Biochemist: The target is the very short patch repair endonuclease from Bacilli, possibly just one domain of it: MLDVMTEEQRRKNMRAIKSVSKLESIVTKVLWKEGFRFRRNSKKLEGKPDISIKKYKVVIFIDSCFFHRCPLHGNIPKTNHEFWKKKLERNQERDKEVNQYYERLNWNILRIWEHDVKNDIEDVVRAISTFIKESKVN

The starting nanobody, numbered sequentially along its chain, is: EVQLVESGGGLVQAGGSLRLSCVASGIDISKSSMAWYRQPPGNERDWVATILRPIGVYADSVKGRFTVSRDNAKNTLYLQMNSLEPEDTATYYCWDDLAAIWGQGTLVTVSS

Modelled complex:
Amino acid sequence: MLDVMTEEQRRKNMRAIKSVSKLESIVTKVLWKEGFRFRRNSKKLEGKPDISIKKYKVVIFIDSCFFHRCPLHGNIPKTNHEFWKKKLERNQERDKEVNQYYERLNWNILRIWEHDVKNDIEDVVRAISTFIKESKVN
Amino acid sequence: EVQLVESGGGLVQAGGSLRLSCVASGIDISKSSMAWYRQPPGNERDWVATILRPIGVYADSVKGRFTVSRDNAKNTLYLQMNSLEPEDTATYYCWDDLAAIWGQGTLVTVSS
Repeated sequence: MLDVMTEEQRRKNMRAIKSVSKLESIVTKVLWKEGFRFRRNSKKLEGKPDISIKKYKVVIFIDSCFFHRCPLHGNIPKTNHEFWKKKLERNQERDKEVNQYYERLNWNILRIWEHDVKNDIEDVVRAISTFIKESKVN
Repeated sequence: EVQLVESGGGLVQAGGSLRLSCVASGIDISKSSMAWYRQPPGNERDWVATILRPIGVYADSVKGRFTVSRDNAKNTLYLQMNSLEPEDTATYYCWDDLAAIWGQGTLVTVSS
């Protein structure tokens, strides 16, 4: 079955990508302003973390509720159901593999859902700040 | 195997308090983001609170009334629920982000 995505579905997908990217940018701008220094969107680190600090073995992922099937919003679309089921289940499996990779190497890994950021961006920024500070001691 | 087991639910009068526990086995919760969700009777599951390591994040409907915490030595996540209201009636579920696993749920009923 070829990927036959409607134009409306394509626009929905692009809006979801833009939404997460916008929230990520707001979070990283606040962290930078507070004096934190980090790499964004590293392609060299396993799983391509959104925020990383190799010196302290820190990786942070800000996960789209749709593409990573959050426990609240992770419904599989009925249109092209088998395609999306396969794709989203593969993403979830890859997320588990990435988590295990960093856990085995004793890196500091933090995953944050899109809906956590939308609900209270200030608390999320505070959580990330605390996490980074704690990782410097370990 | 990895398992999450909730307990502490029950019947309580409006204005009362309950503390829910979620005991984990097969994983070390000290390194996970964990969350509480709830499903009111006949309704969809709602998010309640997430613990992003030491920092708790809360749904607006429970802010100031509920507190999420954990005891790493007991490998247990807690939800302290104060000033309970009838609309807090639901089955409460524990979730672990890294393991991507649910608990079985514990029922909380708040009577007026």

Structural biologist: All the structures and binding outcomes here are computed predictions, and none comes from an assay.

Biochemist: What does Lys31Arg + Pro54Arg do to the nanobody?

Structural biologist: Lys31, in CDR1, hydrogen-bonds to the target's Asn106, while Pro54, in CDR2, grazes its Thr130 and Glu134. The modelled interaction gets stronger, making this design the current lead. Arg31 only brushes the target around Asn106, but Arg54 forms a salt bridge with Glu134. That charge pairing may help, though neither substitution is tested alone.

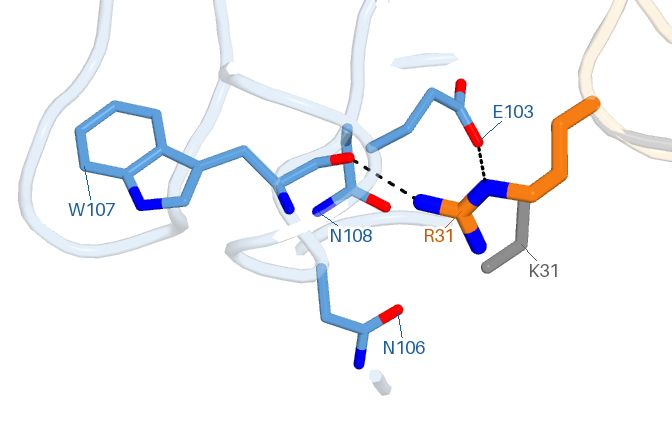
Lys31Arg near the target's Glu103, Asn106, Trp107 and Asn108, with the old side chain gray, the new one orange and target residues blue. Dashes in these pictures mark polar contacts in a single prediction; the text counts only contacts that most of the models share.

Biochemist: And Ala100Ile, in CDR3?

Structural biologist: Ala100 hardly reaches the target's Lys96. Predicted binding is about the same, so alanine stays. Ile100 does pack against Lys96, and a few contacts change elsewhere, but they bring no clear net benefit.

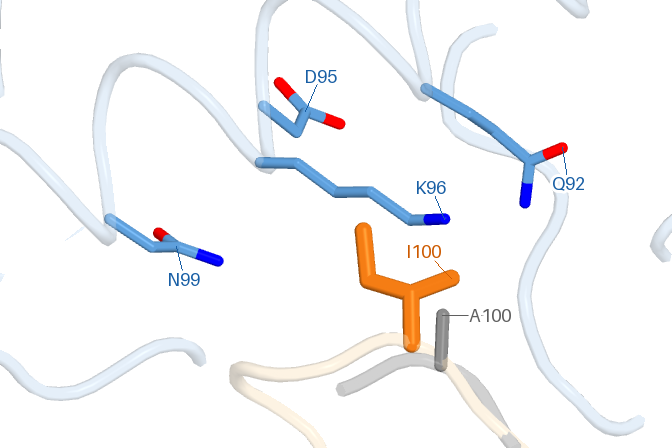
Ala100Ile beside the target's Gln92, Asp95, Lys96 and Asn99.

Biochemist: What about Leu52Phe, in CDR2?

Structural biologist: Leu52 rests against the target's Ile112 and Ala127. This design is predicted to bind better and becomes the current lead. Phe52 keeps both contacts and adds the target's Leu110 and Asp116, so the larger ring probably fills this mostly hydrophobic patch more completely. The nanobody's Arg53 also gains a salt bridge to Glu134, while its Ser33 loses a hydrogen bond to the target's Arg111 backbone.

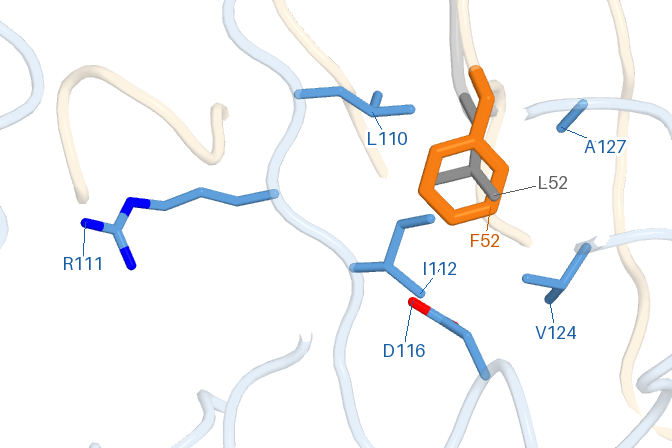
Leu52Phe among the target's Leu110, Ile112, Asp116 and Ala127.

Biochemist: How does Thr50Phe fare, in the same loop?

Structural biologist: Thr50 hydrogen-bonds to the target's Asp116. The modelled interaction gets much weaker, and no reliable binding arrangement emerges. Phenylalanine lacks the hydroxyl and may be too bulky here, but without a trustworthy structure that remains a guess.

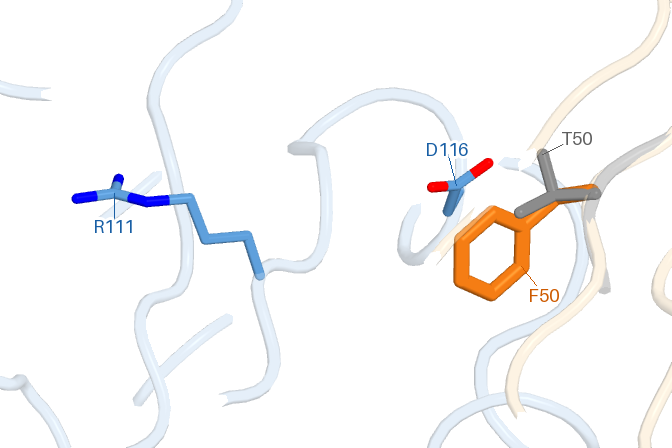
Thr50Phe laid onto the earlier design's pose, near the target's Arg111 and Asp116.

Biochemist: What happens with Ala59Val, at the end of CDR2?

Structural biologist: Ala59 lightly touches the target's Asn119. The design is predicted to bind worse. Valine makes the same faint contact, and the nanobody's Leu98 loses its packing against the target's Glu103. Nothing local explains the decline.

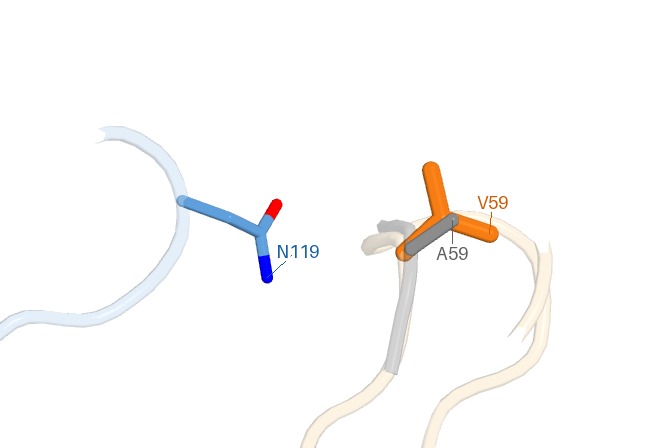
Ala59Val next to the target's Asn119.

Biochemist: And Ile55Glu + Tyr58Asp, both in CDR2?

Structural biologist: Ile55 lies against Arg126 and Ala127 on a target helix, and Tyr58's backbone hydrogen-bonds to the target's Asn119. Here the modelled interaction gets weaker. The nanobody shifts, with Glu55 and Asp58 making backbone hydrogen bonds to the target's Glu134 and Arg126, respectively. Its framework residues Tyr37 and Trp47 lose their packing on the target's Pro71 and Asn119. Two extra negative charges may sit poorly beside an acidic surface, but their effects cannot be separated.

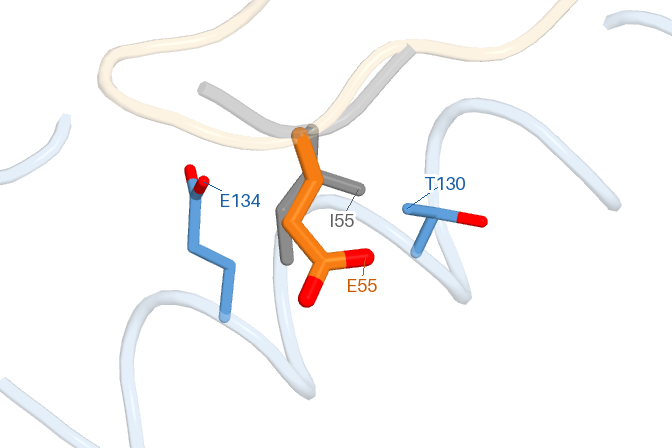
Ile55Glu near the target's Thr130 and Glu134, with the old binder laid onto the new pose.

Biochemist: Back in CDR3, what does Leu98Pro do?

Structural biologist: Leu98 nestles against the target's Asn99, Glu103 and Ile109, and its backbone hydrogen-bonds to Asn99. Predicted binding is far worse, with no dependable placement on the target. Proline lacks both leucine's reach and a backbone NH, and it constrains the loop, so it could disrupt packing and hydrogen bonding together.

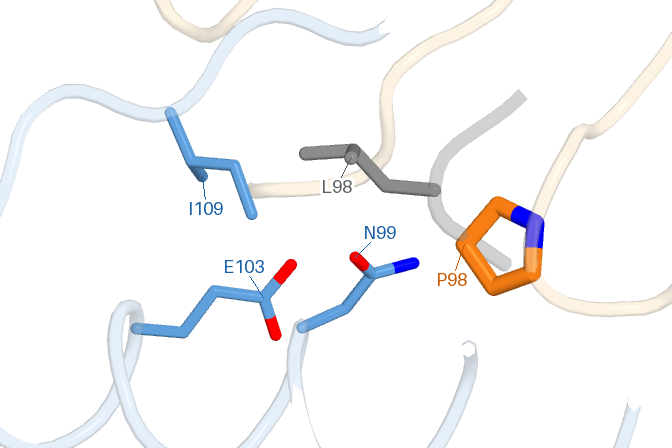
Leu98Pro with the target's Asn99, Glu103 and Ile109.

Biochemist: What about Arg53Asn + Ile55Thr?

Structural biologist: In CDR2, Arg53 leans on the target's Phe131 and pairs with its Glu134, while Ile55 covers its Arg126 and Ala127. The pair weakens the modelled interaction. Asn53 offers Glu134 only a hydrogen bond, and Thr55 packs against Ala127 alone. Reduced packing, the lost salt bridge or both could be responsible.

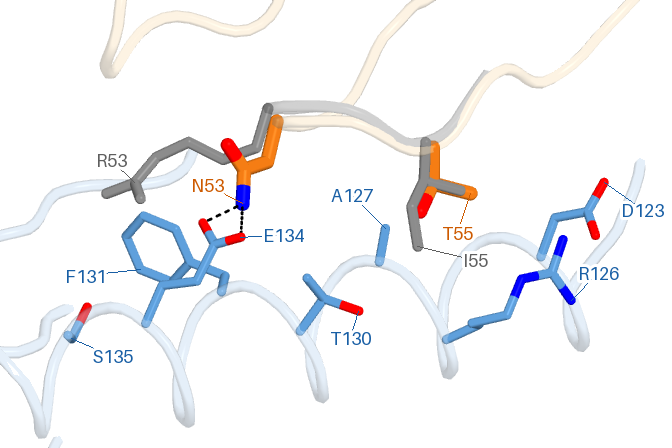
Arg53Asn + Ile55Thr near the target's Arg126, Ala127, Phe131 and Glu134.

Biochemist: And Ser33Asp, in CDR1?

Structural biologist: In the current lead, Ser33 just skims the target's Leu110 and Arg111. This design is predicted to bind much worse. Asp33 makes a hydrogen bond to the Arg111 backbone, while the nanobody's Leu98 loses its packing on the target's Glu103. Those changes hardly explain so large a drop, though stripping water from a carboxylate may cost more than one hydrogen bond repays.

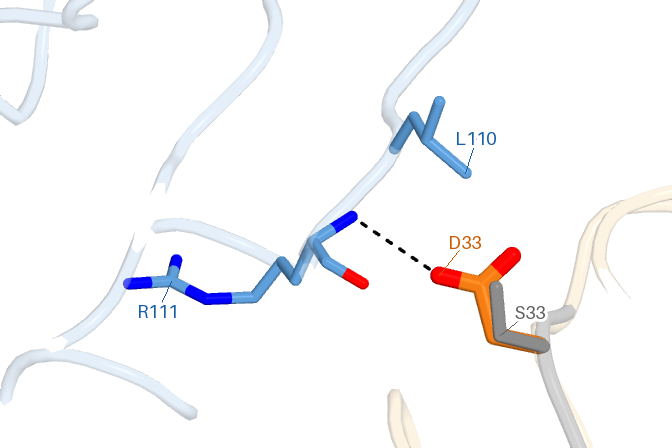
Ser33Asp beside the target's Leu110 and Arg111.

Biochemist: How does Val57Tyr turn out?

Structural biologist: Val57, in CDR2, sits against the target's Asp123. With tyrosine, the modelled interaction gets weaker. The nanobody moves, and Tyr57 packs against the target's Leu72 and His115 and hydrogen-bonds to its Asp116. Once again, framework Tyr37 and Trp47 lose their packing on the target's Pro71 and Asn119. The ring seems to gain its contacts at the expense of the overall fit.

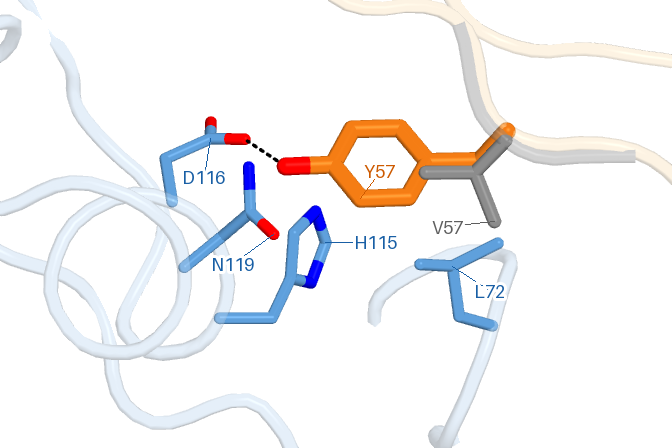
Val57Tyr near the target's Leu72, His115, Asp116 and Asn119, with the old binder laid onto the new pose.

Biochemist: What does Ile55Arg do by itself?

Structural biologist: It replaces the isoleucine resting on the target's Arg126 and Ala127. The design is predicted to bind far worse, and no convincing complex forms. A long, positive side chain may be crowded there or repelled by Arg126, whereas compact, nonpolar isoleucine can lie against the helix.

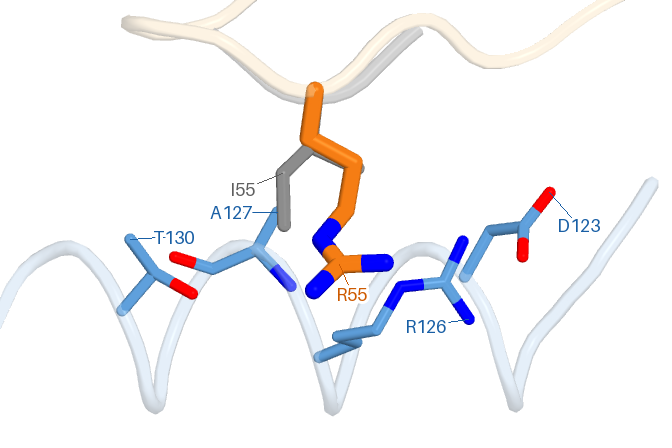
Ile55Arg laid onto the earlier design's pose, near the target's Asp123, Arg126, Ala127 and Thr130.

Biochemist: And Asp97Ile, in CDR3?

Structural biologist: Asp97 both hydrogen-bonds to and packs against the target's Trp113. The modelled interaction is essentially unchanged, so aspartate stays. Ile97 merely grazes the target's Arg111, while the nanobody's Arg53 gains a hydrogen bond to the target's Asn108. The Trp113 contact appears dispensable, or else changes elsewhere make up for it.

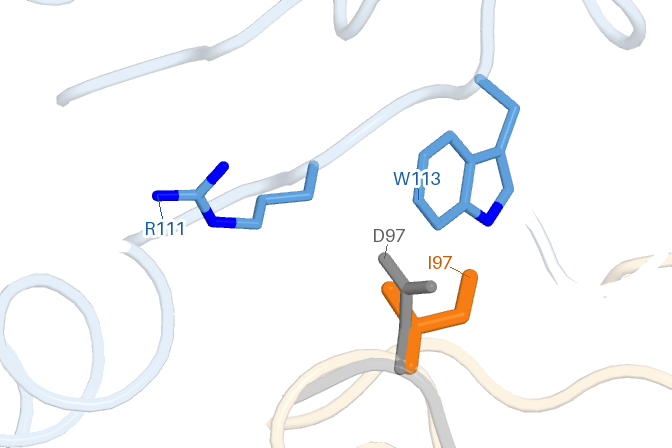
Asp97Ile beside the target's Arg111 and Trp113.

Biochemist: What about Ile55Gly + Leu98Asn?

Structural biologist: Ile55 contacts the target's Arg126 and Ala127, and Leu98 its Asn99, Glu103 and Ile109. Together, the substitutions are predicted to make binding worse. The nanobody adopts a different pose, with Gly55 scarcely touching the target's Glu134 and Asn98 hydrogen-bonding to Asn99 and Glu103. Those bonds apparently do not make up for removing two hydrophobic side chains, though either removal could dominate.

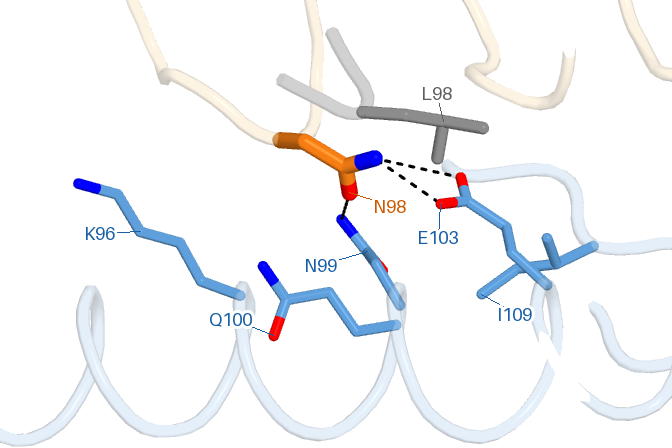
Leu98Asn near the target's Asn99, Glu103 and Ile109.

Biochemist: How does Ala100Leu fare?

Structural biologist: Ala100 still makes only glancing contact with the target's Lys96. The modelled interaction gets stronger, and this design takes over as the current lead. Leu100 packs against Lys96, plausibly along its hydrocarbon stretch, while the nanobody's Thr50 loses its hydrogen bond to the target's Asp116 and Ile55 its packing on Arg126. Isoleucine also reached Lys96 without a benefit, so contact alone is no explanation. Leucine's shape may fit better, but the isoleucine design also lacked Phe52.

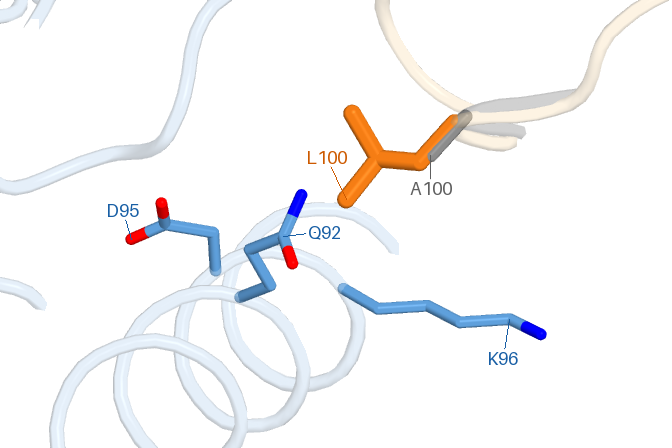
Ala100Leu beside the target's Gln92, Asp95 and Lys96.

Biochemist: And Phe52Tyr?

Structural biologist: Phe52 packs against the target's Leu110, Ile112, Asp116 and Ala127. The tyrosine design is predicted to bind worse. It keeps all that packing and adds hydrogen bonds to the target's Asp116 and Trp113 backbone, and the nanobody's Thr50 regains its bond to Asp116. The contacts alone would suggest a gain, so perhaps burying the hydroxyl carries a cost in dehydration or strain.

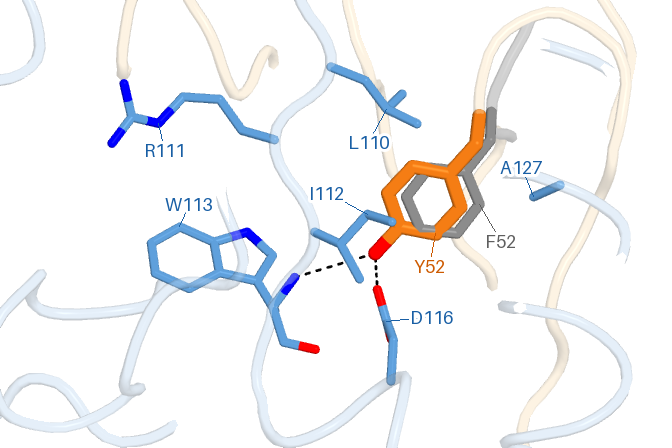
Phe52Tyr among the target's Leu110, Ile112, Trp113, Asp116 and Ala127.

Biochemist: What happens with Gly56Tyr, in CDR2?

Structural biologist: Gly56 only brushes the target's Arg126. Predicted binding stays about level, and glycine is kept. Tyr56 finds no lasting contact with the target, so its ring probably faces solvent. The nanobody's Phe52 loses some packing and Ile55 regains contact with Arg126, with no clear net effect.

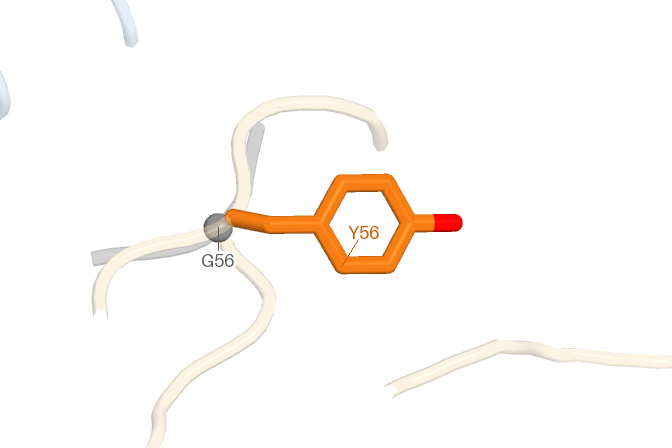
Gly56Tyr, with no target residue close enough to be drawn.

Biochemist: And Phe52Ser?

Structural biologist: That swaps out the ring lying against the target's Leu110, Ile112, Asp116 and Ala127. The modelled interaction becomes much weaker. Ser52 only just reaches Leu110 and Ala127, probably leaving the hydrophobic patch unfilled. Taken with leucine and tyrosine, this suggests the position needs a large side chain with no polar tip.

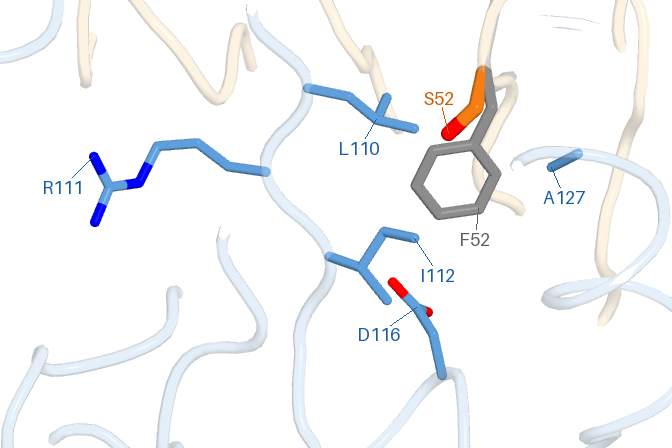
Phe52Ser among the target's Leu110, Ile112, Asp116 and Ala127.

Biochemist: Which design comes out best overall?

Structural biologist: The one carrying Lys31Arg + Leu52Phe + Pro54Arg + Ala100Leu. It is predicted to bind far better than the starting nanobody, with moderate confidence in the modelled interface. Its sequence is: EVQLVESGGGLVQAGGSLRLSCVASGIDISRSSMAWYRQPPGNERDWVATIFRRIGVYADSVKGRFTVSRDNAKNTLYLQMNSLEPEDTATYYCWDDLALIWGQGTLVTVSS

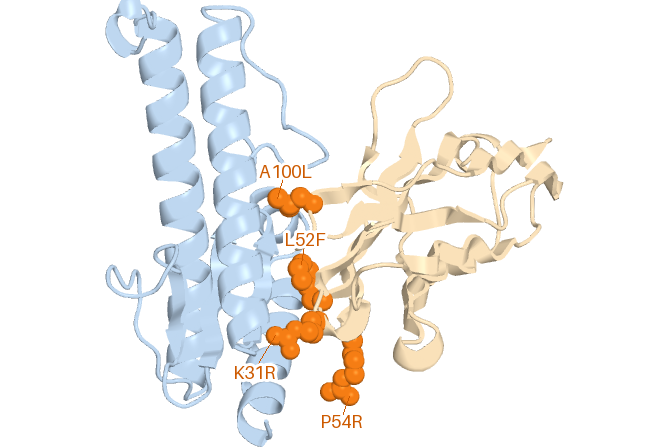
The whole final complex, with the target pale blue, the binder pale orange and the side chains that differ from the start as orange spheres.

Biochemist: So what does this target want from a binder?

Structural biologist: The predictions favor well-fitted nonpolar side chains: Phe52 on the target's Leu110, Ile112 and Ala127, Ile55 on its Ala127 and Thr130, Leu98 by its Asn99 and Ile109, and Leu100 against its Lys96. They also favor arginines in CDR2, with Arg53 on the target's Phe131 and Arg54 paired with its Glu134, though the evidence there, as for Arg31, comes from paired substitutions. The framework's Tyr37, Trp47 and Trp102 add packing around the target's Pro71 and Asn119, and its Lys63 pairs with the target's Asp120, but none of these is varied.

In the nanobody, the predictions argue against aromatic bulk at 50 or 57, a hydroxyl-bearing side chain at 52, aspartate at 33, arginine at 55, valine at 59 and proline at 98. Positions 56 and 97 tolerate the substitutions tried. Extra hydrogen bonds are a poor guide here, since several designs gain them and are still predicted to bind worse.